# Tuning a minibinder against a bacterial prolyl isomerase

The target is a bacterial peptidyl-prolyl cis-trans isomerase.

Target sequence: MGKAIQFEDLRPGNGPTAERGHTVTIRYTGFLNRGDKFQENITATFRLGSREVIPGLAYGVEGMRVGGLRRVRVGPHLAYGAAGVPGLIPPNAVLIFEVELLETEEP

Starting binder: DEEELEEIERRLEEAEGDEDALLEIVKEHAEIFAGFAMLMAVRDPETGEMKAVPLDPDSEESRRKFVRVLLQNPELPEALLAFVRALRQ

In silico complex, binder last:
Amino acid sequence: MGKAIQFEDLRPGNGPTAERGHTVTIRYTGFLNRGDKFQENITATFRLGSREVIPGLAYGVEGMRVGGLRRVRVGPHLAYGAAGVPGLIPPNAVLIFEVELLETEEP
Amino acid sequence: DEEELEEIERRLEEAEGDEDALLEIVKEHAEIFAGFAMLMAVRDPETGEMKAVPLDPDSEESRRKFVRVLLQNPELPEALLAFVRALRQ
């Protein structure tokens, strides 16, 4: 339980695997540890390995297959840390993401 | 860095809707804006889906897109300024 990131595949995908360097498109919902949503059904496209998203989300997407659904639990050091985001993410928040991998494309 | 945050706040207030000024600020402080960018979401007018606009701090194209989204969505520059002000406290 001391890990900064934990994940569980809720539905394994059967399409291509997301790897570093790929451009991925995901749909995700973010929850605070107590269950309140801070984002819901957001689509994002980004390159795995870039600094476009918080590290915990990027690490959680690596290894997913297209069509998969994964729950990712991210400790604050891989998210928004002690500062949080005023009005949205509390200080030292653990975040839960439910992530669906929609597409992955080689560079 | 409090000095960096104070400068960002000042420059954002001065720039308002000036695209070139905003781009320069984002270029010089891109890591701070990248954290905020992931939490931005805009509605795709064709699909109705909410889409995040991730910012790659190392990509000029990504920085320009981020600035244009700010200019096209008046509530976002205000939210960004409030975010920067909150970080200073």

Every structure and outcome here is a computer prediction, not a laboratory measurement.

## Design 1

The binder receives Glu49Ile, Leu55Ile and Asp56Glu. Its strand residue Glu49 forms a salt bridge with target Arg27, while in a binder loop Leu55 grazes target Arg51 and Glu52, and Asp56 rests against that like-charged glutamate.

Computed binding goes down sharply, leaving no reliable pose. Isoleucine cannot keep the salt bridge, which may contribute.

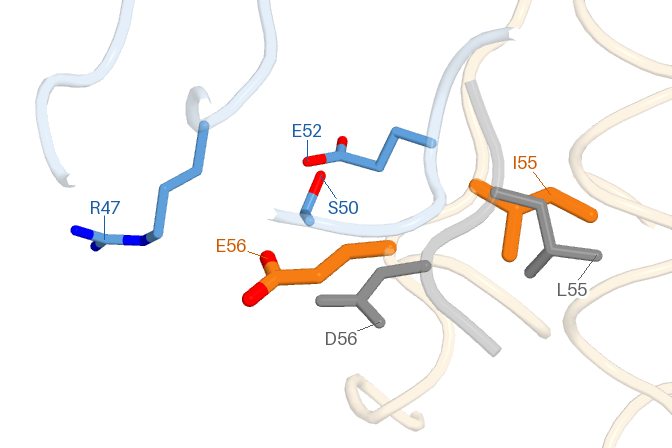
Asp56Glu and Leu55Ile near target Arg47, Ser50 and Glu52, with old side chains gray, new ones orange and target residues blue. These views use one predicted model apiece and draw its polar contacts as dashes; the description keeps to bonds found in a majority of the models.

## Design 2

Met38Lys changes a helix 3 residue that packs against target Val53, Ile54, Leu57 and Phe97 and hydrogen-bonds through its backbone to target Gln39.

This ranks far lower than the start, with no dependable placement. In this setting, burying a charge among hydrophobic side chains is probably costly.

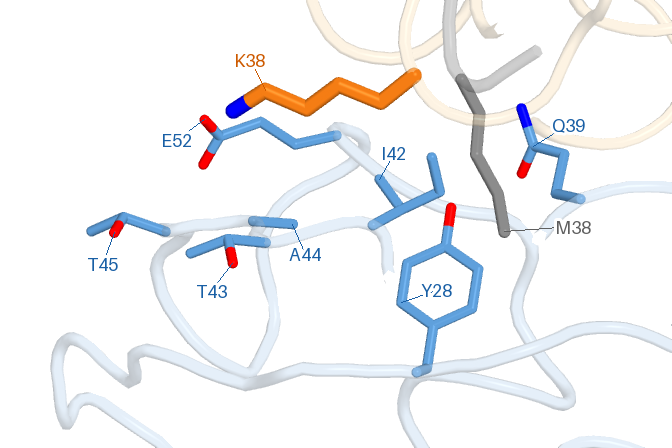
Met38Lys with target Tyr28, Gln39 and Glu52.

## Design 3

Met38Asn alters the same methionine, alongside Met40Phe, Met50Glu and Asp56Asn. Binder Met40 has no stable contact, Met50 pairs backbones with target Thr43, and Asp56 adjoins target Glu52.

The set is predicted to impair binding severely, and the pose becomes uncertain. Short, polar asparagine may fill the methionine's hydrophobic site poorly.

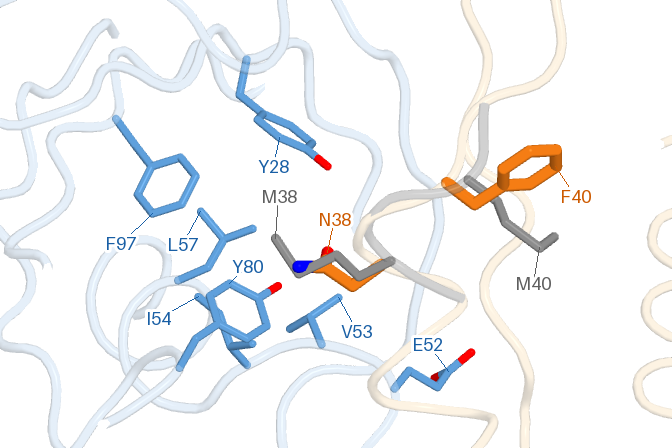
Met38Asn and Met40Phe near target Val53, Ile54 and Phe97.

## Design 4

Next come Glu31Gln, Leu39Met, Leu55Gly and Ala86Asn. Binder Glu31 makes a salt bridge with target Arg51, and Leu39, also in helix 3, packs on target Phe38, Tyr80, Val85 and Leu88. Binder Leu55 is peripheral, and Ala86 touches target Pro86.

The design ranks far lower and finds no convincing pose. Lost charge pairing and a looser loop are both possible causes.

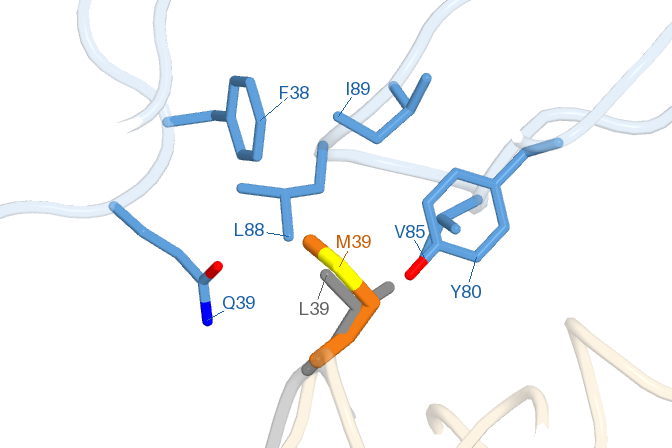
Leu39Met among target Phe38, Tyr80, Val85 and Leu88.

## Design 5

This design combines Lys27Asp, Gly35Arg, Leu39Ala and Lys51Arg. Binder Lys27 makes no lasting contact, Gly35 brushes target Tyr80, Leu39 occupies the hydrophobic patch beside that tyrosine, and Lys51 skims target Ile42 and Thr43.

Computed binding goes up, and this becomes the running best. The backbones of binder Arg35 and Ala39 now hydrogen-bond to target Tyr80, and Ala39 also bonds to target Gln39. Binder Ala41, Ala82 and Leu87 gain packing, while Met38 leaves target Leu57 and Phe97. The smaller residue at 39 may let the helix reseat, though no mutation is tested alone.

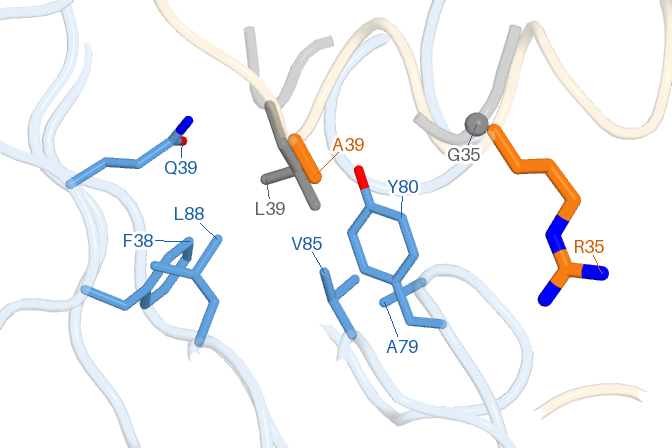
Leu39Ala and Gly35Arg near target Gln39, Tyr80 and Val85.

## Design 6

Arg35Trp replaces the helix 3 residue whose backbone bonds to target Tyr80.

It ranks lower than the running best. Tryptophan packs on that tyrosine and bonds to the backbone of target Gly84, but the earlier hydrogen bond disappears, as does packing by binder Ala39, Ala82 and Leu87 on target Tyr80, Pro86 and Ala83, respectively. The bulky ring may push its neighbors away.

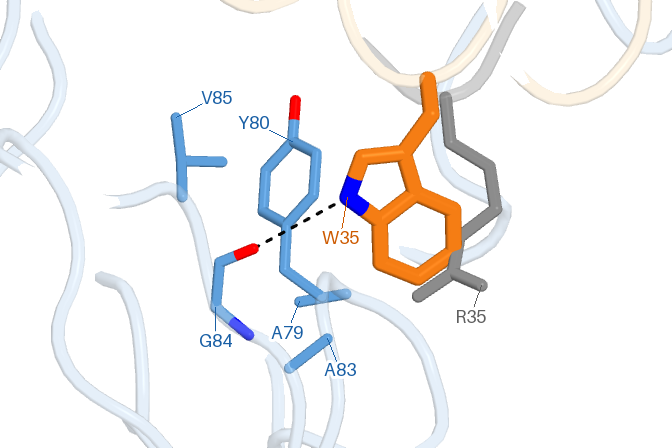
Arg35Trp beside target Tyr80, Ala83 and Gly84.

## Design 7

Arg63Lys falls in binder helix 4, with no persistent target contact.

The ranking is essentially unchanged, and design 5 stays. Lysine keeps the charge and likewise makes no stable contact.

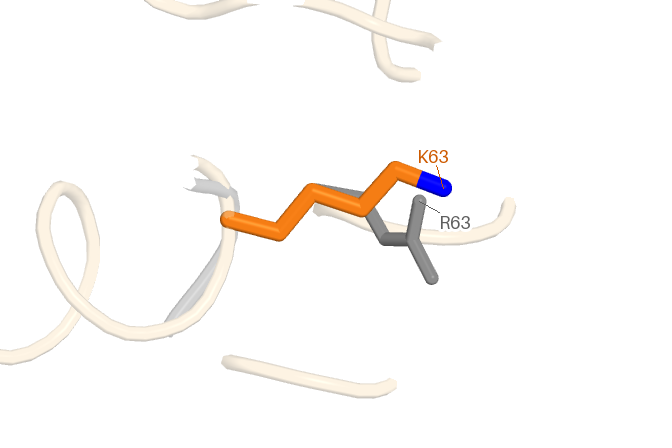
Arg63Lys, with no target residue close enough to draw.

## Design 8

The mutations are Glu31Arg, Arg35Asn, Pro57Tyr and Ala82Leu. Binder Glu31 and Pro57 both meet target Arg51, Arg35 bonds to target Tyr80, and Ala82 touches target Pro86.

Together they are predicted to diminish binding greatly. Binder Tyr57 gains a hydrogen bond to target Arg51, but Asn35 merely packs on target Tyr80, and Arg31 and Leu82 lose contact. Trading a salt bridge for likely repulsion is one plausible cause.

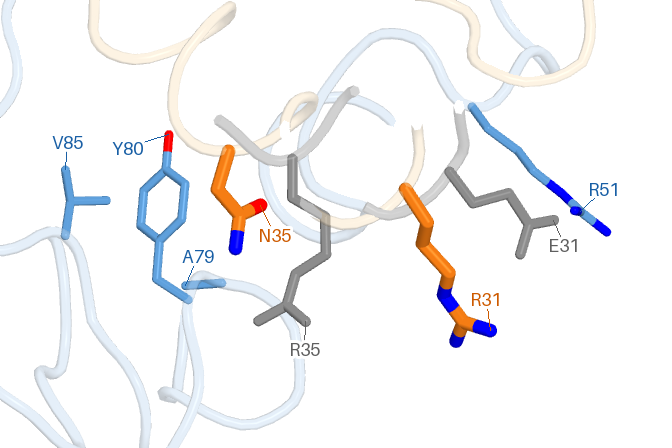
Arg35Asn and Glu31Arg with target Arg51 and Tyr80.

## Design 9

Ala41Leu and Ala52Ile enlarge binder strand residues that meet target Ile42 and Thr43, respectively. Asp58Ser replaces a salt-bridge partner of target Arg51, and Phe83Leu alters packing on target Val85 and Pro86.

Computed binding falls steeply, and no trustworthy pose emerges. The larger side chains may crowd the paired strands.

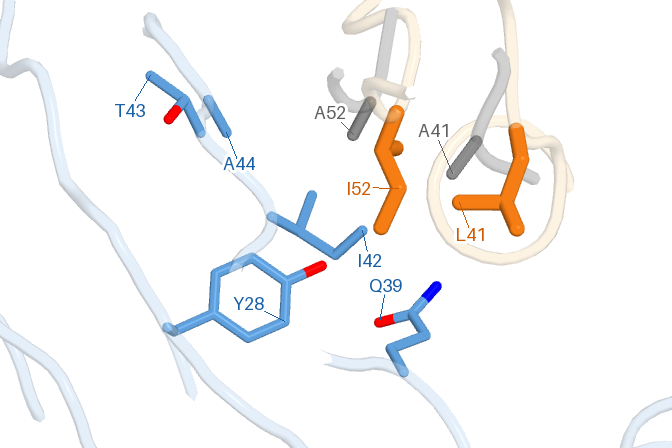
Ala52Ile and Ala41Leu near target Ile42, Thr43 and Ala44.

## Design 10

Here the binder takes Ala39Asn, Glu49Arg, Asp56Phe and Ala82Met. Its Ala39 nestles against target Tyr80 and Val85, Glu49 engages target Arg27 and Thr43, Asp56 meets target Glu52, and Ala82 touches target Pro86.

The result ranks far lower, without a credible pose. Among several suspects, binder Arg49 could repel target Arg27.

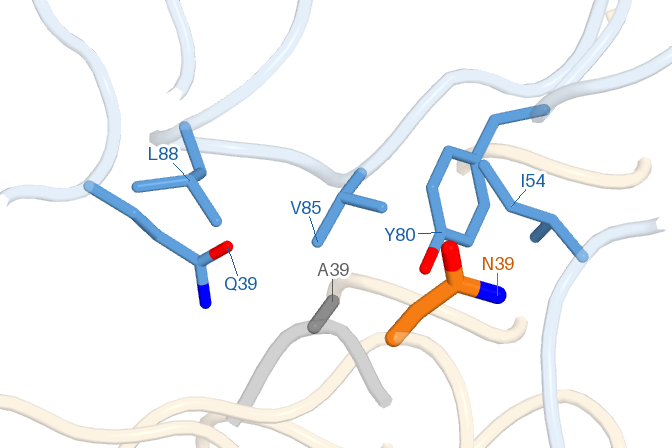
Ala39Asn, overlaid on the earlier pose, with target Gln39, Tyr80 and Val85.

## Design 11

Met38Lys returns, with Met50Arg and Leu55Met. Binder Met38 now packs on target Tyr28 and Val53, Met50 pairs with target Thr43, and Leu55 grazes target Arg51 and Glu52.

The trio is predicted to boost binding and becomes the running best. Binder Lys38 bonds to the backbone of target Arg51, packs on target Glu52 and Val53, and bonds through its own backbone to target Tyr80, as binder Arg35 no longer does. Binder Arg50 keeps the strand pairing, Met55 pairs backbones with target Glu52, and Asp56 gains a bond to the target's Arg51 backbone.

Unlike in design 2, lysine replaces a methionine that has already left part of its hydrophobic site, perhaps letting the charge reach polar partners. The accompanying mutations may matter too.

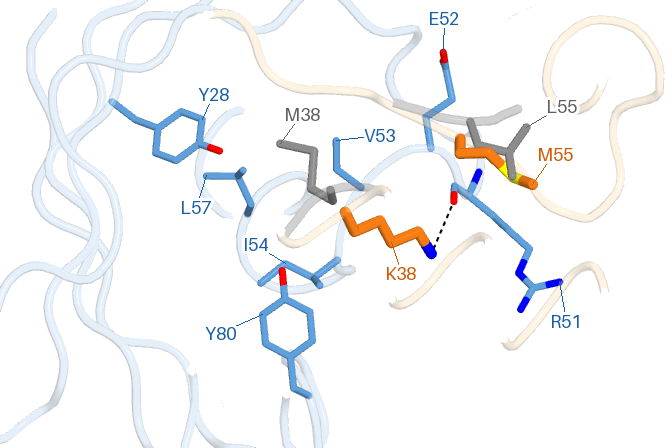
Met38Lys and Leu55Met near target Arg51, Glu52, Val53 and Tyr80.

## Design 12

Pro77Ala changes a binder helix 5 residue with no regular target contact.

Computed binding goes up, so the mutation is kept. Ala77 makes no stable contact either, and binder Pro54 loses its packing on target Phe46. The contacts do not explain the gain, though alanine generally suits helices better than proline.

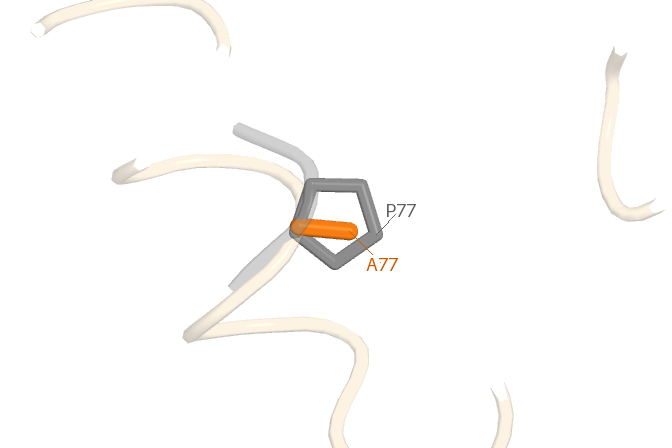
Pro77Ala, with no target residue near enough to show.

## Design 13

Asp1Ser, Phe36Tyr and Lys65Arg affect the binder's N-terminus, helix 3 and helix 4, none at a lasting contact.

This design ranks lower. Binder Arg65 just reaches target Glu52, and binder Pro54 regains target Phe46, but neither clearly accounts for the drop.

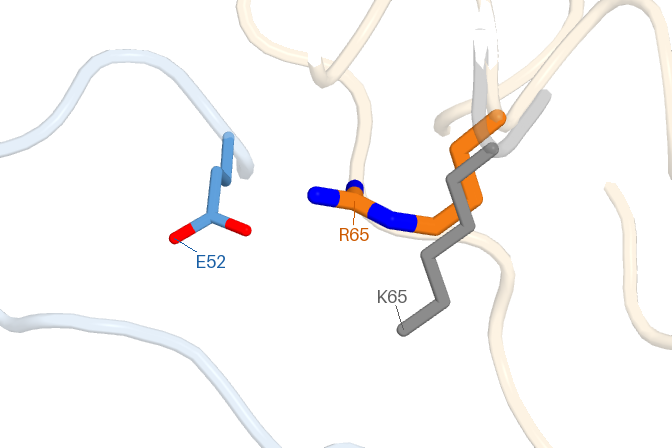
Lys65Arg near target Glu52.

## Design 14

Lys38Val, Arg50Met, Pro54Tyr and Pro57Glu come together. Binder Lys38 and both prolines contact the target's Arg51–Glu52 segment, while Arg50 pairs with target Thr43.

Computed binding drops heavily, with no settled pose. Valine cannot make lysine's side-chain hydrogen bond, and removing both prolines may loosen the binder loop.

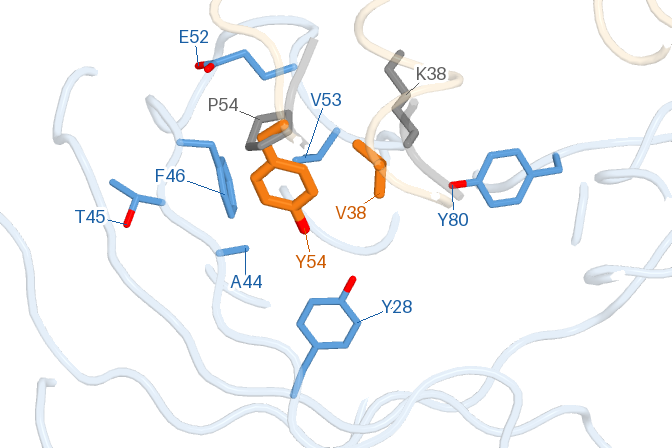
Lys38Val and Pro54Tyr near target Phe46, Glu52 and Val53.

## Design 15

The binder receives Lys38Phe, Ala39Glu and Pro57Gly. Its Lys38 and Pro57 contact target Arg51, and Ala39 packs on target Tyr80 and Val85.

These are predicted to impair binding greatly, and placement is unreliable. A lost hydrogen bond and an acid against a hydrophobic patch could both contribute.

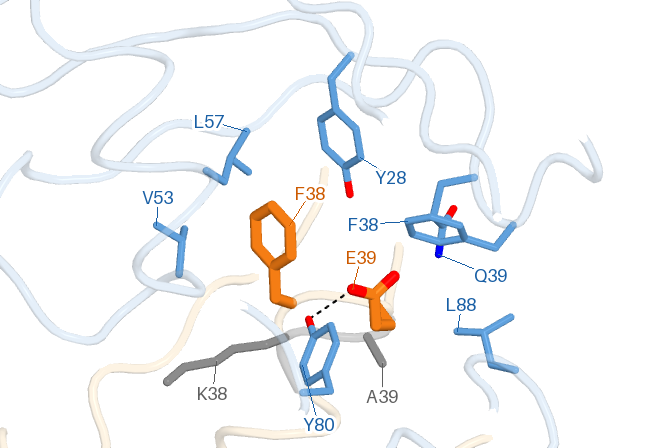
Lys38Phe and Ala39Glu among target Phe38, Val53 and Tyr80.

## Design 16

Ala52Tyr, Ala86Ile and Leu87Tyr all add bulk. Binder Ala52 pairs with target Thr43 and packs on target Ala44, while the two helix 5 residues touch target Pro86.

The design ranks far lower and lacks a clear pose. As in design 9, there may be little room at binder position 52.

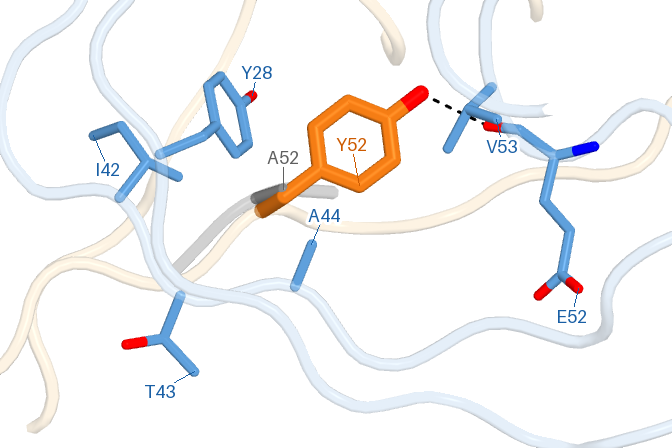
Ala52Tyr near target Thr43, Ala44 and Val53.

## Design 17

Glu49Ser, Arg51Met, Ala52Pro and Pro54Ala span the binder's strand 2 and following loop. The original residues contact target Arg27, Thr45, Thr43 and Glu52, respectively.

Computed binding plunges, and the pose is unresolved. Proline lacks a backbone amide hydrogen and probably disrupts strand pairing, while serine cannot form a salt bridge.

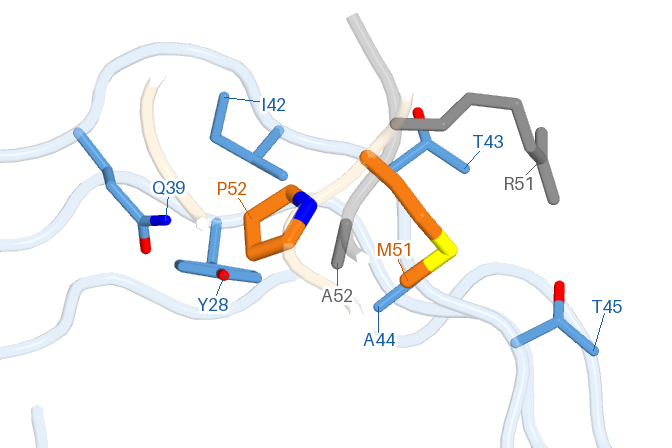
Ala52Pro and Arg51Met, overlaid on the earlier pose, with target Thr43, Ala44 and Thr45.

## Design 18

This set comprises Arg50Glu, Pro54Ile, Phe83Val and Leu87Tyr. Binder Arg50 pairs with target Thr43, Pro54 touches target Glu52, and Phe83 and Leu87 cover the target's Val85–Pro86 loop.

Computed binding holds about level, and the running best stands. Binder Glu50 keeps the pairing and adds packing on target Ile42, Ile54 and Tyr87 retain their predecessors' contacts, and Val83 packs on target Val85 and Leu88. Charge reversal at 50 is probably tolerated because the main contact uses backbone atoms.

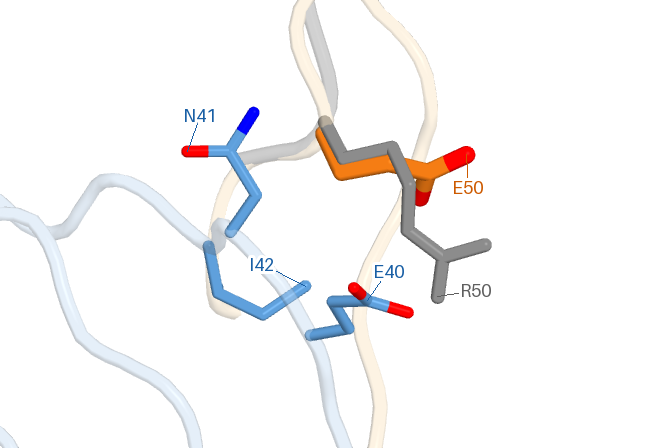
Arg50Glu beside target Glu40, Asn41 and Ile42.

## Design 19

The mutations are Arg35Tyr, Ala39Lys, Glu49Gln and Asp56Glu. Binder Arg35 and Ala39 pack on target Tyr80, Glu49 pairs its charge with target Arg27, and Asp56 bonds to the target's Arg51 backbone.

This ranks far lower, with no believable pose. Crowding around target Tyr80 and loss of the salt bridge are plausible reasons.

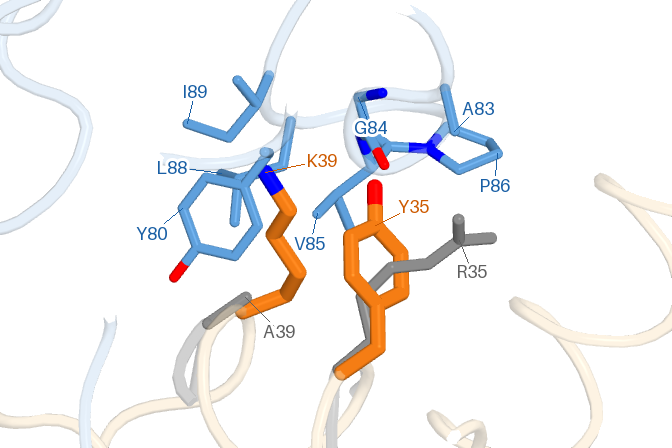
Ala39Lys and Arg35Tyr, overlaid on the earlier pose, near target Tyr80, Val85 and Leu88.

## What the target wants

Design 12 is the overall best, ranking far higher than the start with a confidently predicted interface. It carries Lys27Asp, Gly35Arg, Met38Lys, Leu39Ala, Met50Arg, Lys51Arg, Leu55Met and Pro77Ala.

Final binder: DEEELEEIERRLEEAEGDEDALLEIVDEHAEIFARFAKAMAVRDPETGERRAVPMDPDSEESRRKFVRVLLQNPELAEALLAFVRALRQ

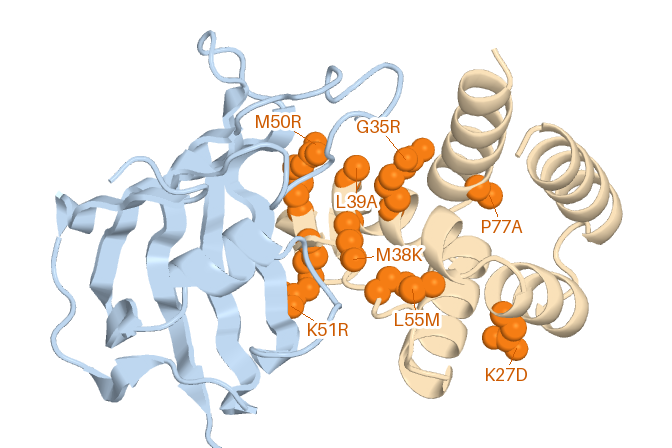
The final complex, with the target pale blue, the binder pale orange and side chains that differ from the start as orange spheres.

The predictions favor a binder strand pairing with target Thr43 through positions 50 and 52, with small alanine at 52 and some freedom at 50. They favor acidic partners for the target's arginines: binder Glu49 for Arg27, and binder Glu31 and Asp58 for Arg51. Binder Met55 and Asp56 hydrogen-bond to the target's Arg51–Glu52 backbone.

In binder helix 3, the preference is for alanine at 39, arginine over tryptophan at 35, and lysine at 38 only alongside the other retained changes. Helix 5 favors alanine over proline at 77 and offers nonpolar packing from 83, 86 and 87 to the target's Val85–Pro86 loop.

The predictions argue against bulk or proline at binder position 52, larger polar residues at 39, and removal of the salt-bridging acids, although these warnings all come from combined mutations and remain inferences.